Sequence variants of a minibinder against an SRPBCC family protein

The target is an SRPBCC family protein from Cyanophyceae.

Target sequence: MNAMEQANIIERISQIGAVVNLFKSQFPDSSVNLSPWVKDENTAKFDDPDSIDFAFHFPRRSFVCQSQTILMQIRLPGTTIANPQRVIGVELSGHDYMGQQWRFATAGRWEFWGTVLPLPDAEQKLRQICLQILQVFNLVIKSGATENPQAITPRKTKAG

Starting binder sequence: MRIESWKLIRRDGRLVLRARFDNGKIAEFPLDEPIPPDANLDESFARRYDEFAEQMRRFLAQQ

Computed backbone of the complex, before any changes:
Amino acid sequence: MNAMEQANIIERISQIGAVVNLFKSQFPDSSVNLSPWVKDENTAKFDDPDSIDFAFHFPRRSFVCQSQTILMQIRLPGTTIANPQRVIGVELSGHDYMGQQWRFATAGRWEFWGTVLPLPDAEQKLRQICLQILQVFNLVIKSGATENPQAITPRKTKAG
Amino acid sequence: MRIESWKLIRRDGRLVLRARFDNGKIAEFPLDEPIPPDANLDESFARRYDEFAEQMRRFLAQQ
């Protein structure tokens, strides 16, 4: 769901603002769009109420991010979860005229995958942004798993 | 009372957050200082979101 439409409490408005500032601090040449999805009767069925969606546009194309647009989707627990303030994870995808170039998700391995990946410095910035976003929404502690800050560097622990 | 929707508008050169609440009320929360005529409204919101949140808290406390 568009970030503009997810603000059903004042705290959510503040969280959305904080997310934009976090991204802009690392990529000041980007511009945010708080309503990346056109909303009409034809698209209403694709509207996912369990995400907060942002688009970040680069004026032409960012060579470090390999994107004209980075779509950010912050995943919320479903309505059956007792704590709706918790965030499950953050998903990013980079897009240009040829379509999606890469994806990234904090769920699982914290890895980038795709046809054309961001440069290493940009990958690191994007990981840090996602970590800070999880802190803005009070990072979810998974039952049966440890809360592990080293999860942001899964490649170091990957045994070949 | 919960926020049903909100949007950013420009009025008299100032950024205004317009919120619709679930009881049908509409309230507007302006910032005092003007913004450039070509400013991106979403960007302007991000720089000053705490001011909107504070105004909204005061409004809700009076309901």

All structures and binding outcomes described here are computational predictions, and none has been measured.

Variant 1. R57F is made in the starting design, which serves as the reference, and replaces a helix arginine that rests against target Ile10. With this mutation, the predicted interaction is severely undermined. No reliable binding pose emerges, so new contacts cannot be assigned. A rigid aromatic ring may fit beside Ile10 less readily than the long, flexible arginine does.

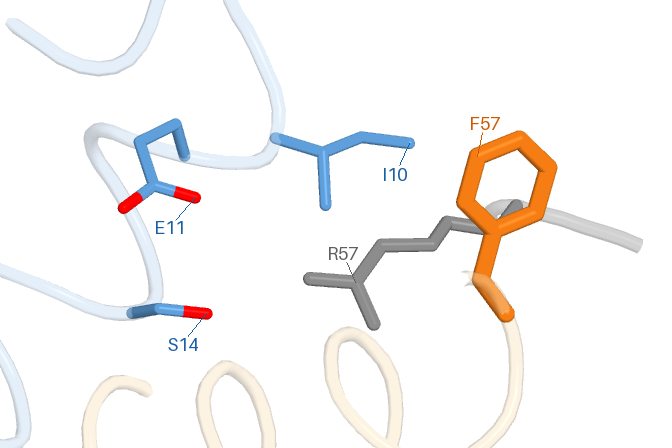
R57F overlaid on the reference pose near target Ile10, Glu11 and Ser14, with the old side chain in gray, the new one in orange and target residues in blue. Each close-up shows one of several predicted models, with close polar atoms joined by dashes; the description keeps to bonds found in a majority of the models.

Variant 2. R47H/A53I alters two binder helix residues in marginal contact with the target, Arg47 with Asn21 and Ala53 with Ile10 and Ser14. This variant is predicted to bind far less tightly than the reference, and its placement is uncertain. The branched isoleucine may crowd the target helix, although its effect cannot be separated from that of the histidine.

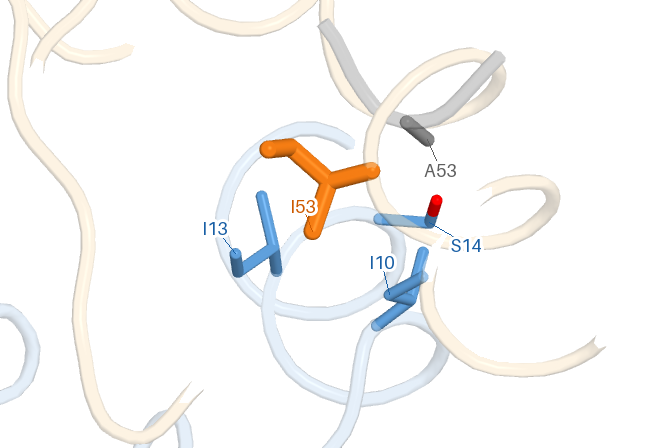
A53I overlaid on the reference pose, with target Ile10, Ile13 and Ser14.

Variant 3. D42L/E43V replaces two acidic residues of the binder helix. Asp42 lies against target Val32 and Leu34 and hydrogen-bonds to the Leu34 backbone. Glu43 contacts target Lys24, Ser31 and Val32, forming a salt bridge with Lys24 and a hydrogen bond to the Val32 backbone. Under these mutations, modelled binding is much worse, with no well-defined complex. Aliphatic side chains cannot form these polar bonds, which probably leaves the target backbone without partners.

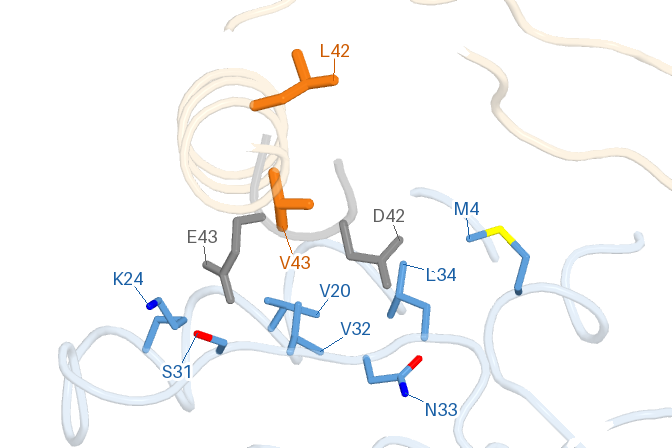
D42L/E43V overlaid on the reference pose, with target Lys24, Ser31, Val32 and Leu34.

Variant 4. A46L/Q62E changes binder Ala46, which touches target Val20 and hydrogen-bonds through its backbone to Asn21, and binder Gln62, a helix residue with no persistent target contact. In short, the computed outcome is far worse. The binder cannot be placed reliably. Leucine is plausibly too large for the space beside Val20, but a contribution from the added charge is not excluded.

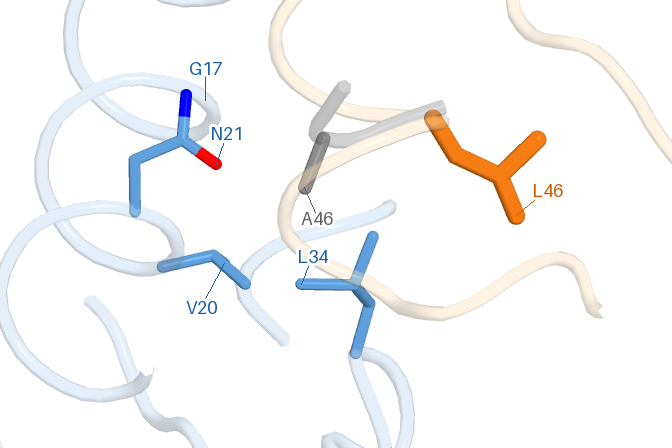
A46L overlaid on the reference pose, with target Gly17, Val20 and Asn21.

Variant 5. N40G/E43L removes a binder loop asparagine that grazes target Ser31 and Val32, together with the glutamate bonded to target Lys24 and Val32. Against the reference, the variant is expected to lose heavily on binding, and its pose is unresolved. Loss of the carboxylate is a likely cause, as in variant 3, though glycine may also loosen the loop.

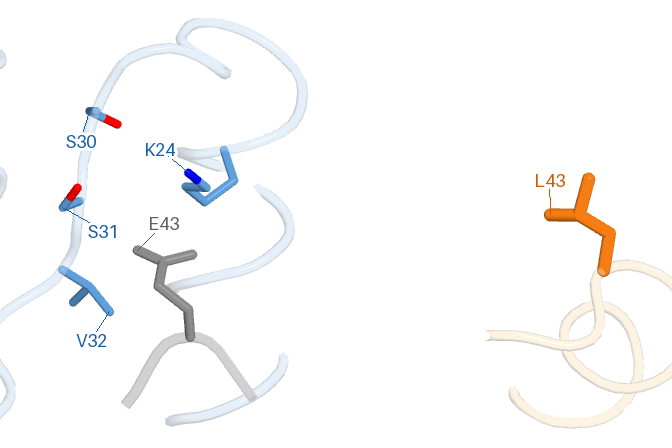
E43L overlaid on the reference pose, with target Lys24, Ser31 and Val32.

Variant 6. F45Y adds a hydroxyl to a binder helix phenylalanine that lies against target Ile13, Gly17 and Leu34. Owing to this mutation, the modelled interaction is weakened, and no dependable pose is obtained. The surroundings of the ring are largely nonpolar, so the hydroxyl may have to shed water without gaining a hydrogen bond in return.

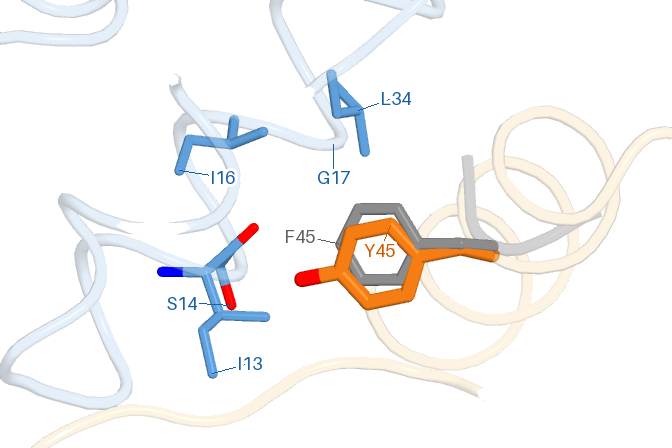
F45Y overlaid on the reference pose, with target Ile13, Gly17 and Leu34.

Variant 7. D42M/R57K exchanges the binder aspartate bonded to the backbone of target Leu34 and the arginine resting on target Ile10. The variant is predicted to bind less tightly than the reference. Its contacts remain uncertain. Methionine cannot reproduce the hydrogen bonding of a carboxylate, and lysine keeps the charge of arginine but not its flat guanidinium group, so either mutation could be responsible.

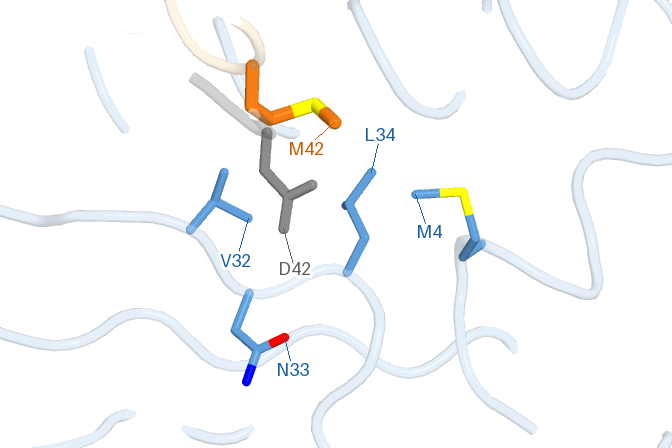
D42M, with target Met4, Val32, Asn33 and Leu34.

Variant 8. E43W changes only the binder glutamate that pairs with target Lys24 and the Val32 backbone. Under this mutation, computed binding is much worse, and the binder has no convincing placement. This single change shows that position 43 is sensitive in its own right. Valine, leucine and tryptophan differ in size but all lack the carboxylate, which suggests that the polar bonds are what matter.

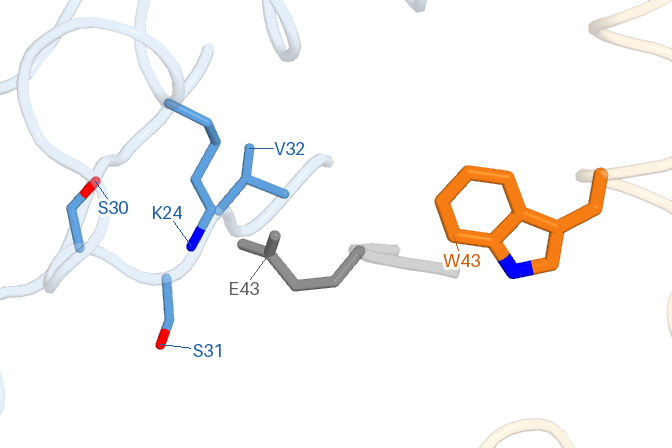
E43W overlaid on the reference pose, with target Lys24, Ser31 and Val32.

Variant 9. A46S/A53G alters two binder helix alanines, the first in contact with target Val20 and Asn21 and the second only brushing target Ile10 and Ser14. The predicted result is, in a word, worse. No trustworthy contacts can be read from the model. Serine brings a polar group toward Val20, and both replacements favor a helix less than alanine does; either effect could contribute.

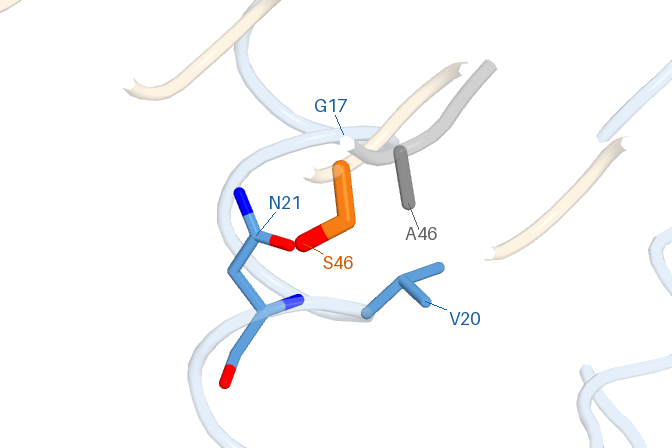
A46S overlaid on the reference pose, with target Gly17, Val20 and Asn21.

Variant 10. K7M/R57N replaces Lys7 in the first binder strand, which scarcely reaches target Met4, and binder Arg57, which lies on target Ile10. Against the reference, the variant is expected to lose by a wide margin, and its binding mode is undetermined. Asparagine may be too short to cover Ile10. This would fit a preference for arginine over phenylalanine and lysine as well, but K7M is not tested separately.

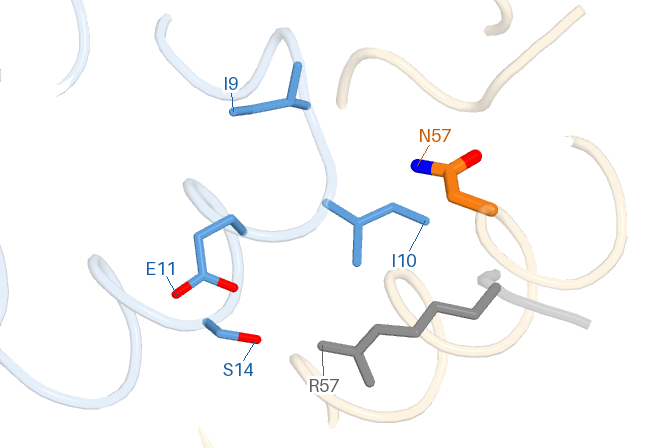
R57N overlaid on the reference pose, with target Ile9, Ile10, Glu11 and Ser14.

Variant 11. D42T/A46L changes the binder aspartate at target Val32 and Leu34 and the alanine at target Val20. With these mutations, the predicted interaction is greatly weakened. The complex is again poorly defined. Both variants containing Leu46 fare badly, consistent with crowding, although the missing Asp42 carboxylate could also account for this result.

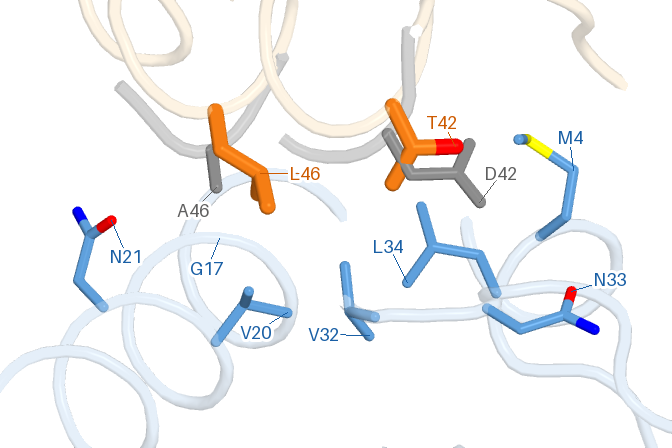
D42T/A46L, with target Val20, Asn21, Val32 and Leu34.

Variant 12. Y49A removes a large aromatic side chain from the binder helix, where it lies across target Ser14, Gly17 and Ala18. This variant is predicted to bind far more tightly than the reference. Ala49 now touches target Ile13, and the neighboring binder Asp50 gains a hydrogen bond to target Ser14. Despite its contacts, the tyrosine may act as a spacer, so that its removal lets the two helices settle together. Y49A is carried forward, and this variant becomes the reference.

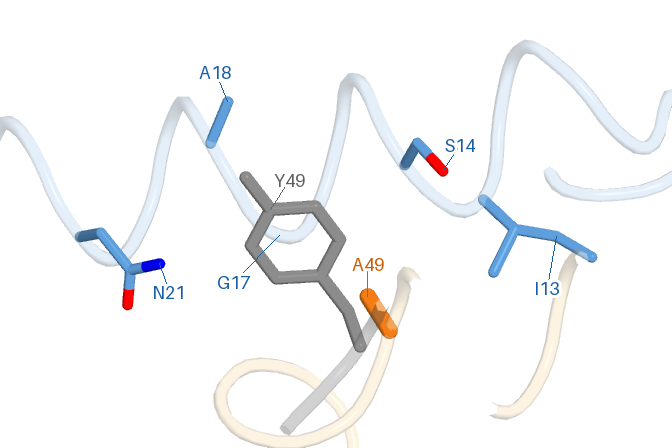
Y49A, with target Ile13, Ser14, Gly17 and Ala18.

Variant 13. I3Q replaces a binder loop isoleucine that, in the new reference, sits against target Asn8. Under this mutation, modelled binding is much worse, and no clear pose is found. Although glutamine could in principle hydrogen-bond with asparagine, the position appears to depend on compact nonpolar packing, either against the target or within the binder.

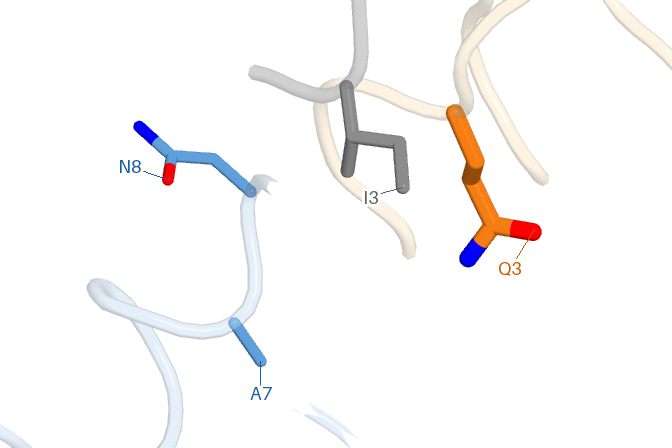
I3Q overlaid on the reference pose, with target Ala7 and Asn8.

Variant 14. D50N converts the binder helix aspartate that hydrogen-bonds to target Ser14 into its neutral amide. In brief, the computed outcome is far worse. The new contacts cannot be established. Because the two side chains are nearly the same size, the result points to the charged carboxylate, which is generally a stronger acceptor for a serine hydroxyl.

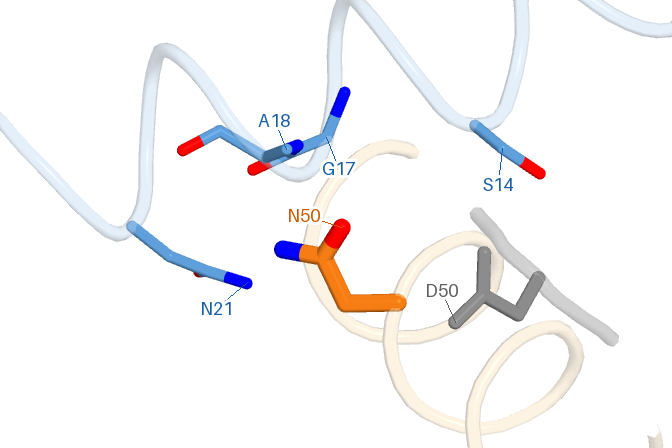
D50N overlaid on the reference pose, with target Ser14, Gly17, Ala18 and Asn21.

Variant 15. A49L enlarges the binder alanine that touches target Ile13. Against the reference, the variant is expected to lose substantially on binding, and it has no credible pose. Leucine suits both a helix and a nonpolar neighbor, so size is the probable obstacle. Alanine outperforms both leucine and tyrosine here, as would follow if the helices need to approach closely.

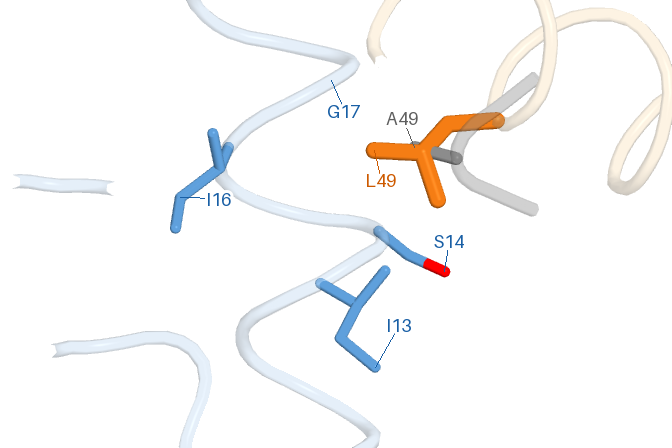
A49L overlaid on the reference pose, with target Ile13, Ser14, Ile16 and Gly17.

Variant 16. D50A trims the binder aspartate bonded to target Ser14 down to a methyl side chain. Owing to this mutation, the predicted interaction is severely undermined, leaving the arrangement of the complex in doubt. Alanine has no side-chain acceptor. Together with D50N, this suggests that position 50 needs its carboxylate and that the benefit of a small residue at position 49 does not extend to its neighbor.

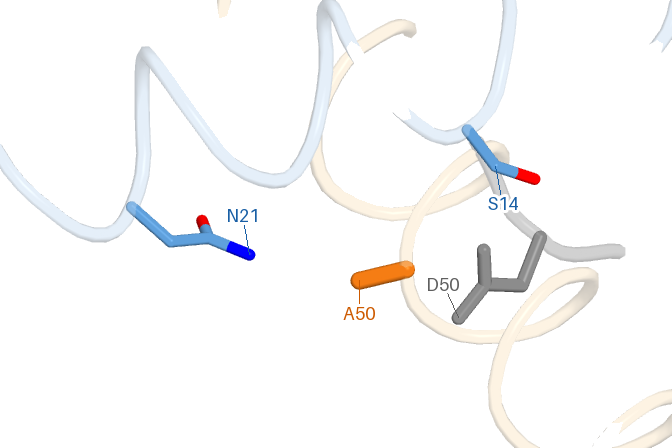
D50A overlaid on the reference pose, with target Ser14 and Asn21.

Variant 17. W6V/S44V changes Trp6 in the first binder strand, which contacts target Met4, Ala7 and Ile13 and hydrogen-bonds to the backbones of Met4 and Ala7. It also changes binder Ser44, a helix residue without lasting target contact. The variant is predicted to bind more tightly than the reference. Val6 retains only the packing against Ala7, and Val44 makes no consistent contact with the target, so the contacts at these positions do not explain the gain. Valine may suit the strand or relieve crowding, but neither mutation can be credited alone. Both are carried forward.

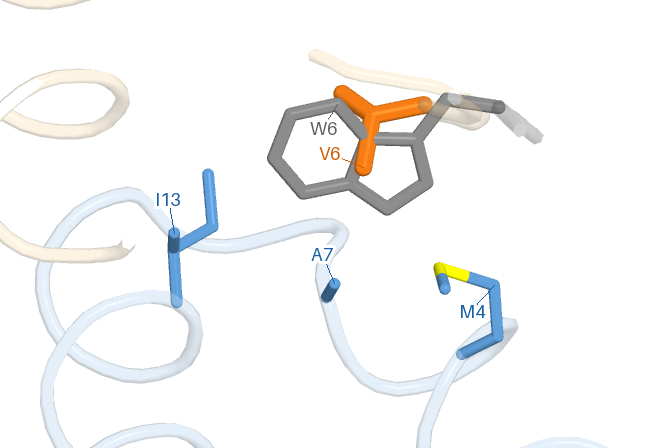
W6V, with target Met4, Ala7 and Ile13.

The best design overall is variant 17, which carries W6V/S44V/Y49A relative to the start. Its predicted binding is far better than that of the starting design, and its interface is modelled with confidence.

Final binder sequence: MRIESVKLIRRDGRLVLRARFDNGKIAEFPLDEPIPPDANLDEVFARRADEFAEQMRRFLAQQ

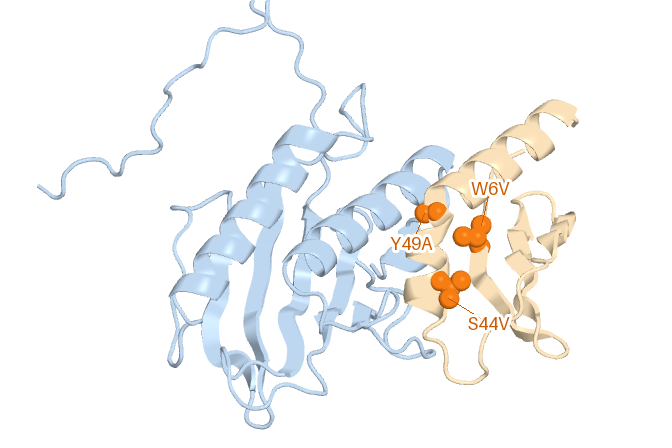
The final complex, with the target in pale blue, the binder in pale orange and the side chains that differ from the start as orange spheres.

The predictions favor a binder helix that lies close along the target helix and presents a largely nonpolar face. Binder Phe45 contacts target Met4, Ile13 and Leu34, while Met56, Arg57 and Leu60 cover target Ile10. Between them, small side chains appear to fit best, with binder Ala46 against target Val20 and binder Ala49 and Ala53 against target Ile13. The evidence for alanine is direct at position 49, whereas at positions 46 and 53 it rests on paired mutations. Outside the helix, the aliphatic binder residues Ile3 and Val6 meet target Asn8 and Ala7, respectively.

The predictions also favor acidic side chains at binder positions 42, 43 and 50. Asp42 bonds to the backbone of target Leu34, Glu43 to target Lys24 and the Val32 backbone, and Asp50 to target Ser14; binder Asn40 adds a hydrogen bond to the Val32 backbone. Single mutations support the roles of Glu43 and Asp50, while Asp42 is changed only in combination. The changes to avoid, on these predictions, are removal of the carboxylates, added bulk where the helices meet, added polarity at Ile3 or Phe45, and replacement of Arg57.